The target is 3-hydroxyisobutyrate dehydrogenase from Strongyloidea.

Target sequence: MSTVGFIGLGNMGAHMARNLMKNGHKLVVYDINKTVLSTFKADGAEVAGCPAEVAEASKDIITMLPSSPHVKKAYGGDDGLLKGMQPGTLCIDSSTIDQTASIEVAEWCKKKQSTYVDAPVSGGVTGAQNATLTFMLGSGKCQKTFDRAAAIIRLMGKNVVNCGDVGAGQAAKICNNMLLAIEMAGVAETMNLGIK

Starting minibinder sequence: DPYDNFPIMNNAEKLKFLKSRRKYIKDVYERKKKRIKSSKEKRRLKRSYEKADNALKQLIDILEDDPNISFAEFIKKFLKVGAEFLAQN

This is the structural model for those sequences.
């Protein structure tokens, strides 16, 4: 089993990362929360000092972060993934962020001879815990990219679907939220759209 | 969440699902309409139902007009329907 980088060990990310470890992946992890890092080190993960060190130690990297600014900082910040990114790296970004942010980060990774795929999820914390998440990938037309991502993803989820080019995963996630909002309006209930 | 599996449905499954949700919101609307006494509240409920029903119809029309539409192209058209729906509130 190859080493996988994992950045973002919040409620969703921690469960996703532990499912990879349960299935035999060695992890290199980073999070701004030092308490969660200690628990992963105790469970046998390698702890990086910054995202750049994650990229130096791994060529398959998962990010699970709360917002577009967090993702852009983790990739393009002062000690970001791009500073340590090796040619041929695959980044799987399961964060739910703006479609334009995913496209921009993908161009950054391309300049490092690497591939970024947006891969937001449905299934909630229970789905993350039970490895039953659905992943909506923006992996484009390259079957090898999809297959490489799916091989890792199937350890964290039940379903994976290619939604189109980079950013299409984010668009699919937004569409599902909109579909729920349409139905809730149809039954005259108050809705928090979650988009904002 | 009944929509968690929508992305993995094929176009025929998506179409069947959307039609079932149209029926569901119609059934709820008809039941709630009977319990409301205020003419103003009835009109508000009707408007909310009609906006949602029209949005679902537009999604159904996309799939019926092009049964082999790629998921990527469906998402692009869906985003337009969603933006129009949100703008009407």
């Amino acid at each position: 089993m190859s080493t996988v980088g994992f950045i973002g060990l919040g409620n969703m990310g921690a469960h996703m990362a532990r499912n990879l470890m349960k299935n035999g992946h060695k992890l290199v992890v980073y999070d701004i929360n030092k308490t969660v890092l200690s628990t992963f080190k105790a469970d046998g993960a390698e702890v990086a000092g910054c995202p750049a060190e994650v990229a130096e130690a791994s060529k398959d990297i998962i990010t699970m972060l709360p917002s577009s600014p967090h993702v852009k900082k983790a990739y393009g910040g002062d000690d970001g993934l791009l500073k340590g990114m090796q040619p041929g790296t695959l980044c799987i970004d399961s964060s739910t962020i703006d479609q334009t942010a995913s496209i921009e980060v993908a161009e950054w990774c391309k300049k490092k001879q690497s591939t970024y795929v947006d891969a937001p999820v449905s299934g909630g914390v229970t789905g993350a815990q039970n490895a039953t998440l659905t992943f909506m990938l923006g992996s484009g037309k390259c079957q090898k990219t999809f297959d490489r991502a799916a091989a890792i993803i199937r350890l964290m989820g039940k379903n994976v679907v290619n939604c189109g080019d980079v950013g299409a995963g984010q668009a699919a996630k937004i569409c599902n939220n909109m579909l729920l909002a349409i139905e809730m309006a149809g039954v005259a209930e108050t809705m928090n759209l979650g988009i904002k | 969440d009944p929509y968690d599996n929508f992305p993995i449905m094929n176009n025929a499954e998506k179409l069947k699902f959307l039609k079932s949700r149209r029926k569901y919101i119609k059934d709820v609307y008809e039941r709630k309409k009977k319990r409301i006494k205020s003419s103003k509240e009835k009109r508000r409920l009707k408007r909310s139902y009609e906006k949602a029903d029209n949005a679902l119809k537009q999604l159904i029309d996309i799939l019926e007009d092009d049964p082999n539409i790629s998921f990527a192209e469906f998402i692009k058209k869906f985003l337009k329907v969603g933006a129009e729906f949100l703008a009407q509130n």

All structures and outcomes here are computed rather than measured, with each verdict resting on a score for the modelled interface.

## Mutant 1: Y3W

What happens when Y3W puts a larger ring in the binder's first helix?

Prediction: The mutant is expected to be a weaker binder than the starting design, which remains the running best. Both rings lie against target L179, L180 and E183 and hydrogen-bond to E183. However, W3 lacks the hydrogen bond from the Y3 backbone to target N176. That loss may outweigh a new contact between binder Y24 and target V187.

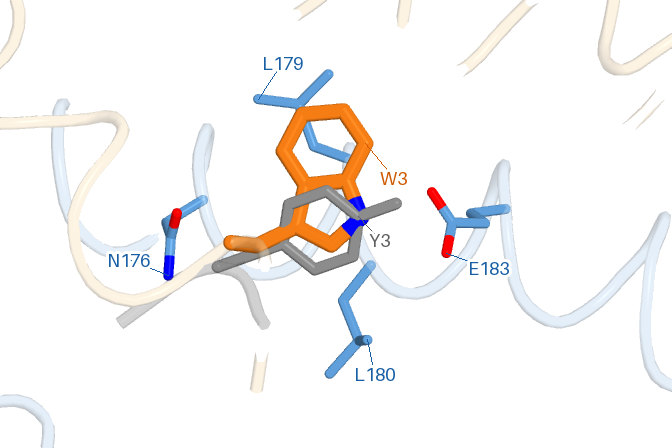
Y3W beside target N176, L179, L180 and E183, with the old side chain gray, the new one orange and target residues blue. Only one of the repeated predictions is pictured each time, with dashes for its possible hydrogen bonds; only those that persist from model to model count as bonds in the text.

## Mutant 2: F78A

How does the design fare when F78A cuts a ring in helix 4 down to a methyl group?

Prediction: The predicted effect is positive, and this mutant becomes the running best. F78 rests on target C175 and L179, whereas A78 only grazes C175 and M178. Elsewhere, binder D1 gains a contact with target L180. The reduced local packing does not explain the improvement, though removing bulk may let the rest of the binder settle more comfortably.

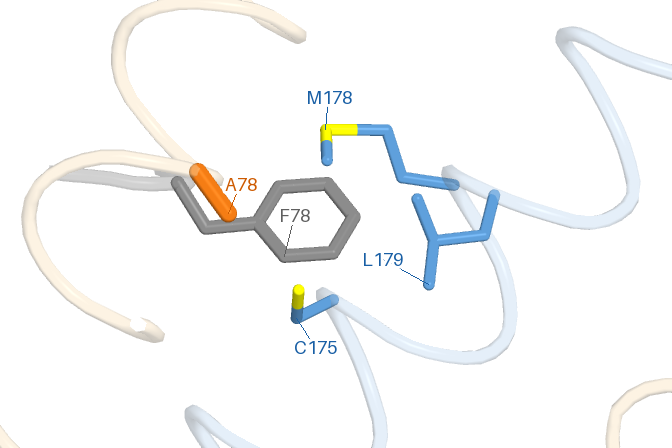
F78A with target C175, M178 and L179.

## Mutant 3: R44K/L86M

What follows from R44K/L86M, which keeps a positive charge in helix 3 and a nonpolar side chain in helix 4?

Prediction: By the score, the mutant is level with the running best, and neither replacement is kept. K44 gives up the arginine's faint contact with target M191, while M86 brushes target A181 where leucine has no lasting partner. Binder P2 also meets target L180. Both replaced positions seem too peripheral for such mild changes to matter.

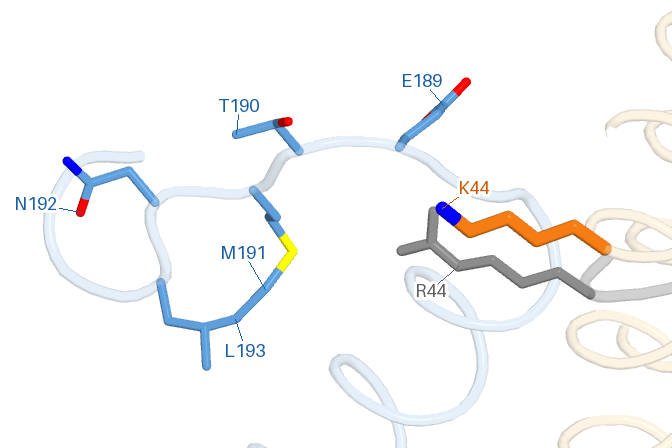
R44K near the target stretch from E189 to L193.

## Mutant 4: E41R

What does reversing a charge in helix 3 with E41R do?

Prediction: The predicted effect is neutral, so the running best keeps E41. Neither glutamate nor arginine holds a contact with the target here, which probably explains why the sign of the charge makes little difference.

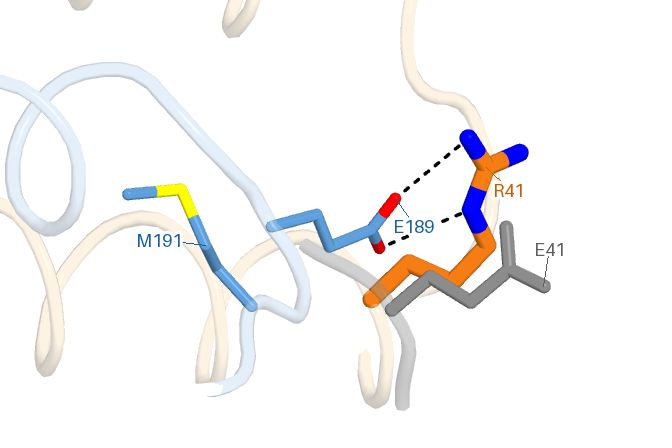
E41R with target E189 and M191.

## Mutant 5: R44K/E84P

How does R44K/E84P, pairing the helix 3 lysine with a proline in helix 4, compare with the running best?

Prediction: It is inferior by the score and is set aside. Neither new residue engages the target, and nor does the original E84. The changes appear elsewhere: binder F85 reaches target A181, binder L86 reaches target M178, and binder D1 leaves target L180. Since R44K is tolerated in mutant 3, proline is the likelier cause. It lacks the backbone NH that a helix uses for hydrogen bonding and may distort this end of helix 4.

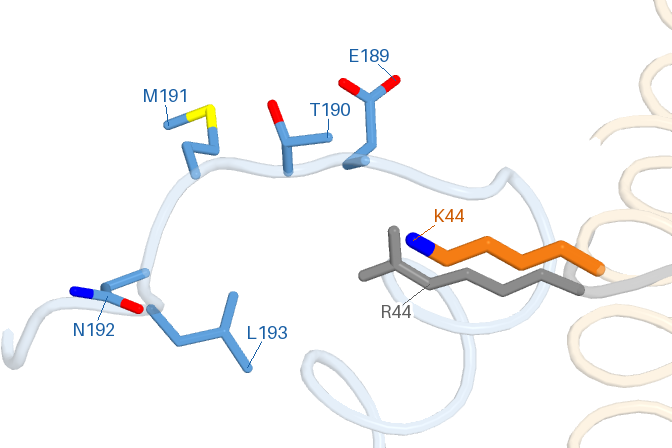
R44K alongside target E189, T190, M191, N192 and L193.

## Mutant 6: P7Y/A52N

What is the effect of P7Y/A52N, which brings larger, hydrogen-bonding side chains into helices 1 and 3?

Prediction: A much weaker binder is expected, and the running best stands. Y7 keeps the proline's contacts with target M136 and N176 and adds hydrogen bonds to the backbone of A172 and N176. N52 stays against target I182 and bonds to its backbone. Despite these and other gains, binder Y3 loses its backbone bond to target N176, and binder I25 and V28 both come off target V187. The added bulk may shift the binder out of its earlier fit, though neither replacement can be blamed alone.

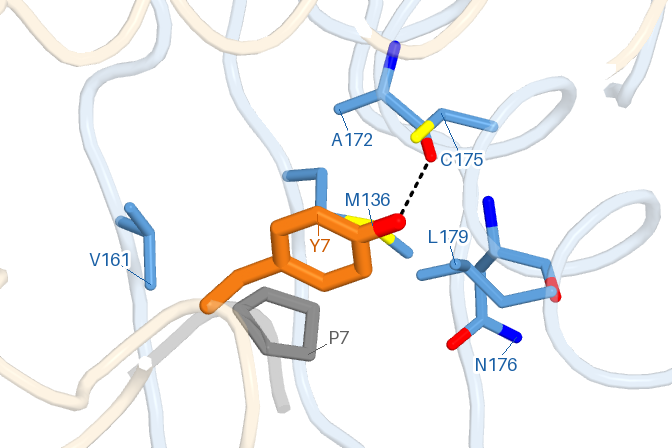
P7Y among target residues including M136, A172 and N176.

## Mutant 7: I8A/A52S

What happens when I8A/A52S shortens a side chain in helix 1 and adds a hydroxyl in helix 3?

Prediction: This mutant is superior by the score, so both replacements join F78A in the running best. A8 still touches target N159, as isoleucine does. S52 retains the contact with target I182 and adds hydrogen bonds to the backbone of I182 and G186, while binder D4 and N5 both form bonds to target T134. Serine plausibly suits this close approach to the target helix by offering a polar group with little bulk, but its contribution is not separated from that of I8A.

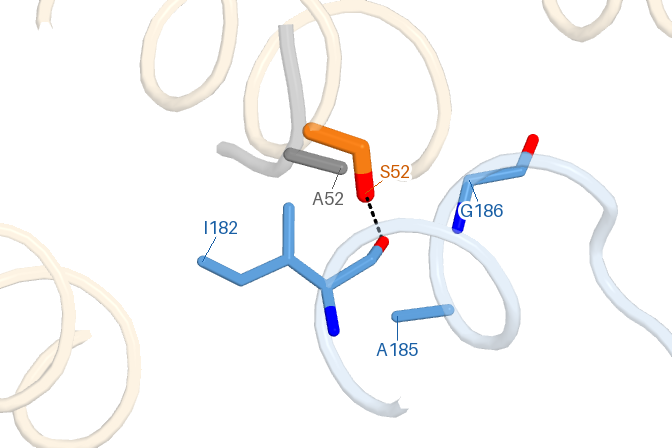
A52S with target I182, A185 and G186.

## Mutant 8: G82W/F85M

G82W/F85M adds one aromatic side chain to helix 4 and removes another. What is the net result?

Prediction: The predicted effect is strongly negative, and the pair is dropped. G82 scarcely reaches target M178 and I182, whereas W82 presses on both and on A181. M85 holds target I182 but loses the phenylalanine's contact with A185. Crowding at position 82, loss of the ring at 85, or both could be responsible.

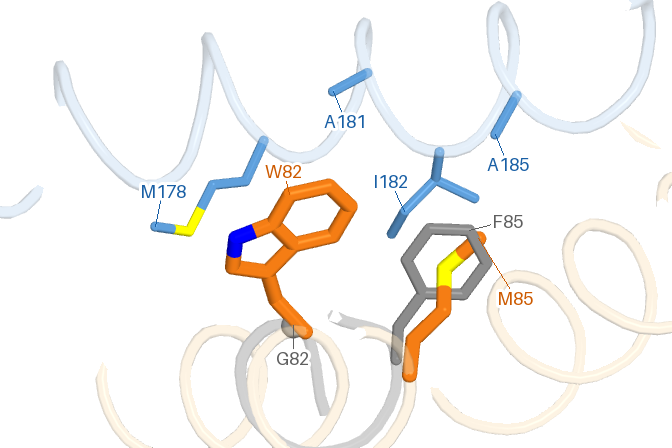
G82W and F85M with target M178, A181, I182 and A185.

## Mutant 9: Y3F/F71Y

What comes of Y3F/F71Y, which takes a hydroxyl from helix 1 and adds one to helix 4?

Prediction: Binding is expected to be about the same, and the running best is unchanged. F3 cannot hydrogen-bond to target E183, but it preserves the packing against L179, L180 and E183 and the backbone bond to N176. Y71 covers target V161, C163 and A172 just as F71 does. At both sites the hydroxyl appears to matter little.

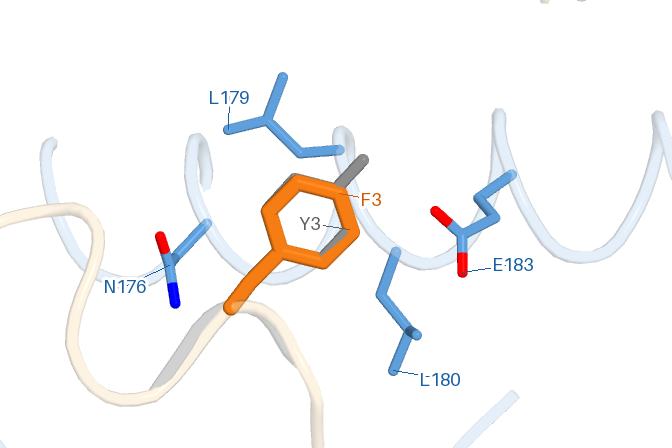
Y3F with target N176, L179, L180 and E183.

## Mutant 10: D4E/A83V

How does the binder respond to D4E/A83V, with a longer acid in helix 1 and a branched side chain in helix 4?

Prediction: The score hardly moves, and neither replacement is carried forward. E4 stays against target S122 and G123 and keeps its backbone bond to T134, but lacks the aspartate's bond to the G123 backbone. Position 83 has no steady partner in either form. Binder D1 also leaves target L180, and binder S48 loses a bond to the backbone of target A185, so these links seem dispensable here.

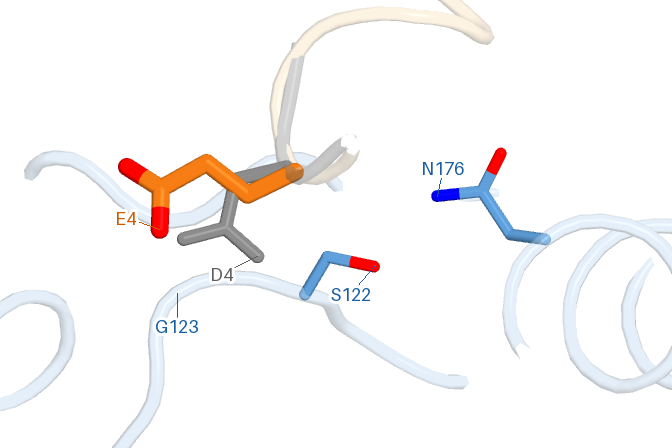
D4E with target S122, G123 and N176.

## Mutant 11: N5G

What if N5G removes a polar side chain from helix 1 altogether?

Prediction: No appreciable change is predicted, and N5 stays in the running best. Asparagine hydrogen-bonds to target T134 and N159, while glycine merely skims T134. Such bonds may yield little net benefit because water can satisfy the same groups.

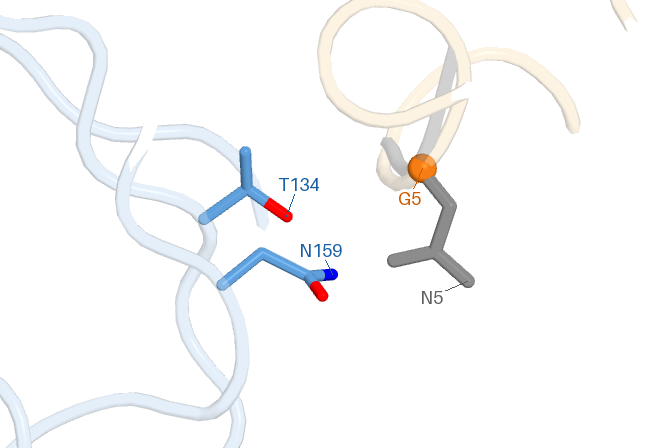
N5G with target T134 and N159.

## Mutant 12: A72L/F85L

What results from placing two leucines in helix 4 with A72L/F85L?

Prediction: The mutant is far inferior by the score and is discarded. Position 72 remains marginal, with leucine adding only a glancing contact with target A168 to the one with C163. L85 touches target I182 but not A185. Binder L56 also loses target I182, although binder I36 gains target L193. The resemblance to mutant 8 points toward the missing ring at 85, without isolating it.

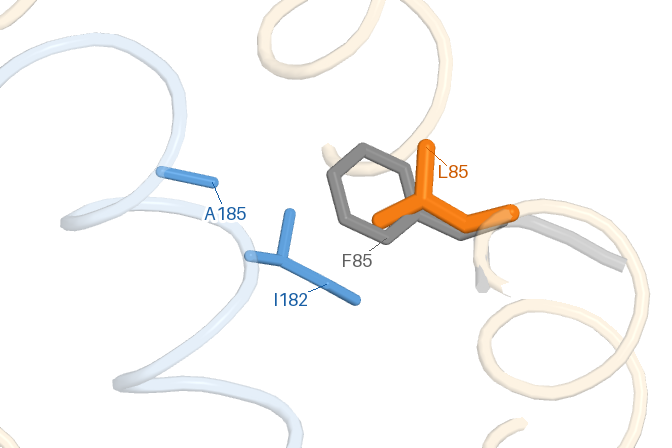
F85L with target I182 and A185.

## Mutant 13: R21L/F85L

How does R21L/F85L fare, combining leucine at 85 with the removal of a charge from helix 2?

Prediction: It is expected to be a far weaker binder, leaving the running best in place. L21 still touches target E183 but cannot form the arginine's salt bridge, and L85 again misses target A185. Binder D1 and P2 leave target L180, and binder N5 loses its bond to target T134. The salt bridge may contribute, but three mutants with large predicted losses now share a nonaromatic residue at 85.

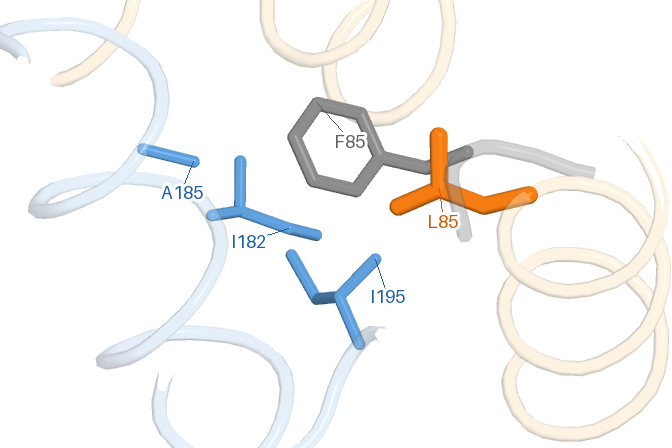
F85L with target I182, A185 and I195.

## Mutant 14: Y3W/R21S

What happens when Y3W/R21S changes two of the binder residues that meet target E183?

Prediction: The predicted effect is negligible, and the pair is not adopted. S21 trades the salt bridge for a hydrogen bond to target E183. W3 retains all the tyrosine's contacts, including the backbone bond to target N176 that is missing in mutant 1, which may explain the different outcome. Binder D1, P2 and N5 lose the same contacts as in mutant 13. Those contacts and the salt bridge thus look expendable, strengthening the case against F85L.

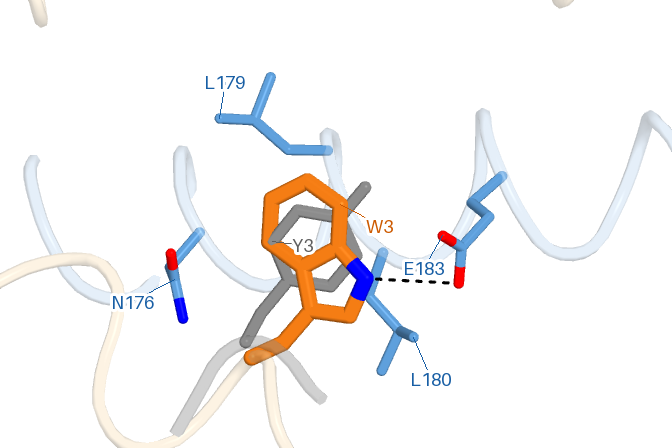
Y3W against target N176, L179, L180 and E183.

## Mutant 15: F71L

What does exchanging a helix 4 ring for an aliphatic side chain with F71L do?

Prediction: The mutant roughly ties with the running best by the score, and F71 is retained. Phenylalanine spans target V161, C163 and A172, whereas leucine reaches only C163. Broad coverage of this patch apparently adds little.

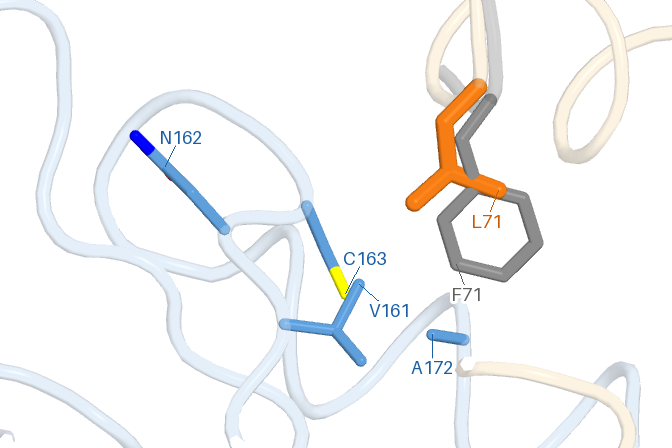
F71L with target V161, N162, C163 and A172.

## Mutant 16: I75V/F85W

What is the outcome when I75V/F85W shrinks one helix 4 side chain and enlarges another?

Prediction: A stronger binder is expected, and both replacements enter the running best. V75 keeps the isoleucine's contacts with target A171 and A172 and adds C175. W85 keeps target I182 and A185 and extends to A181. The two small alanines flanking I182 plausibly leave a shallow nonpolar surface that suits a broad ring. This agrees with the methionine and leucine results at 85, although V75 may share the credit.

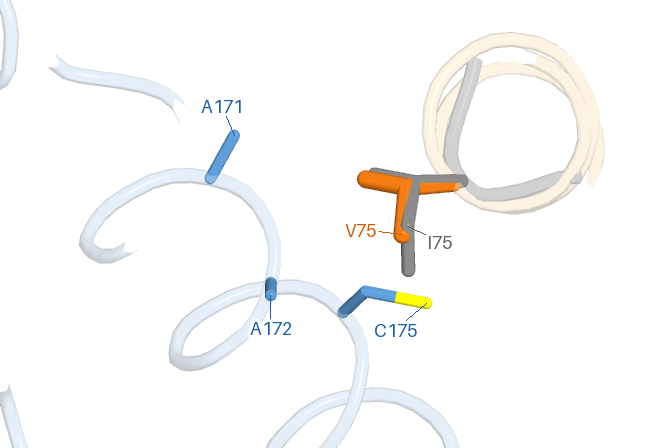
I75V with target A171, A172 and C175.

## Mutant 17: F71E/V75L

How does the design respond when F71E/V75L puts an acid and a leucine into helix 4?

Prediction: The predicted effect is negative, so neither replacement is kept. E71 loses the ring's packing against target V161, C163 and A172 and only grazes N162 and C163. L75 touches the same target residues as valine, while binder L59 loses target L179. Since leucine is tolerated at 71, a charge beside this largely nonpolar patch is a plausible cause, though an effect of L75 cannot be excluded.

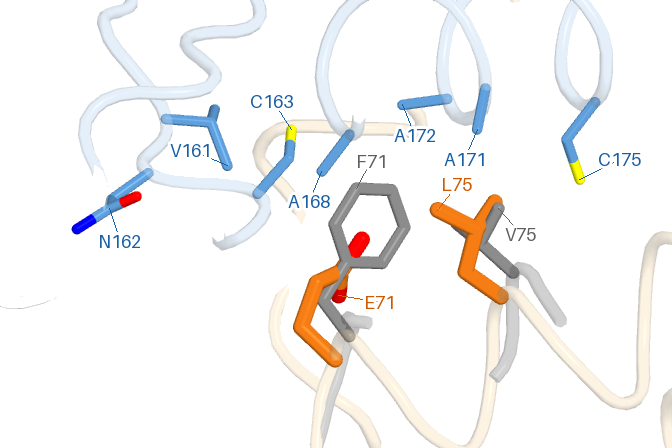
F71E and V75L among target residues including V161, C163, A171, A172 and C175.

## The best design and what the target favors

The best design overall carries I8A/A52S/I75V/F78A/F85W. It is far superior to the starting design by the score, and its interface is modelled with confidence.

Final sequence: DPYDNFPAMNNAEKLKFLKSRRKYIKDVYERKKKRIKSSKEKRRLKRSYEKSDNALKQLIDILEDDPNISFAEFVKKALKVGAEWLAQN

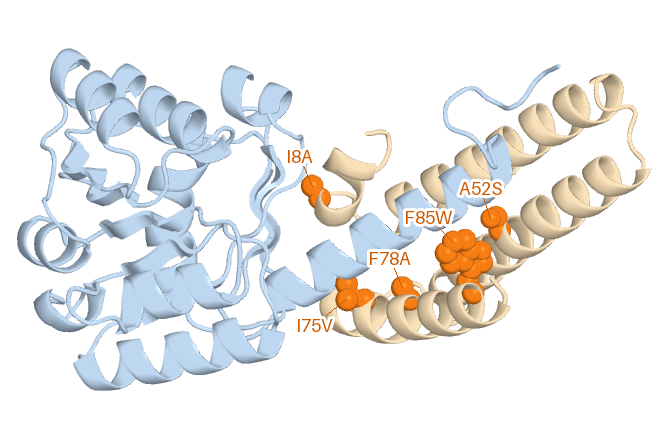
The whole final complex, with the target pale blue, the binder pale orange and side chains that differ from the start as orange spheres.

The predictions favor a binder that covers the largely nonpolar target helix from A171 to V187. In binder helix 4, they favor a large aromatic residue at 85 over target A181, I182 and A185, alanine over phenylalanine at 78, a compact nonpolar residue such as valine at 75, and an aromatic residue or leucine at 71. In helix 3, serine at 52, favored together with alanine at 8, bonds to the target backbone. Binder position 3 suits a ring against target L179 and L180 with its backbone bond to N176 intact, while binder I25 and V28 cover target V187.

The tested replacements at binder positions 4, 5, 41, 44, 83 and 86 appear to matter little. The changes to avoid, each inferred from paired replacements, are leucine or methionine at 85, proline at 84, glutamate at 71, the bulky combination P7Y/A52N and possibly tryptophan at 82.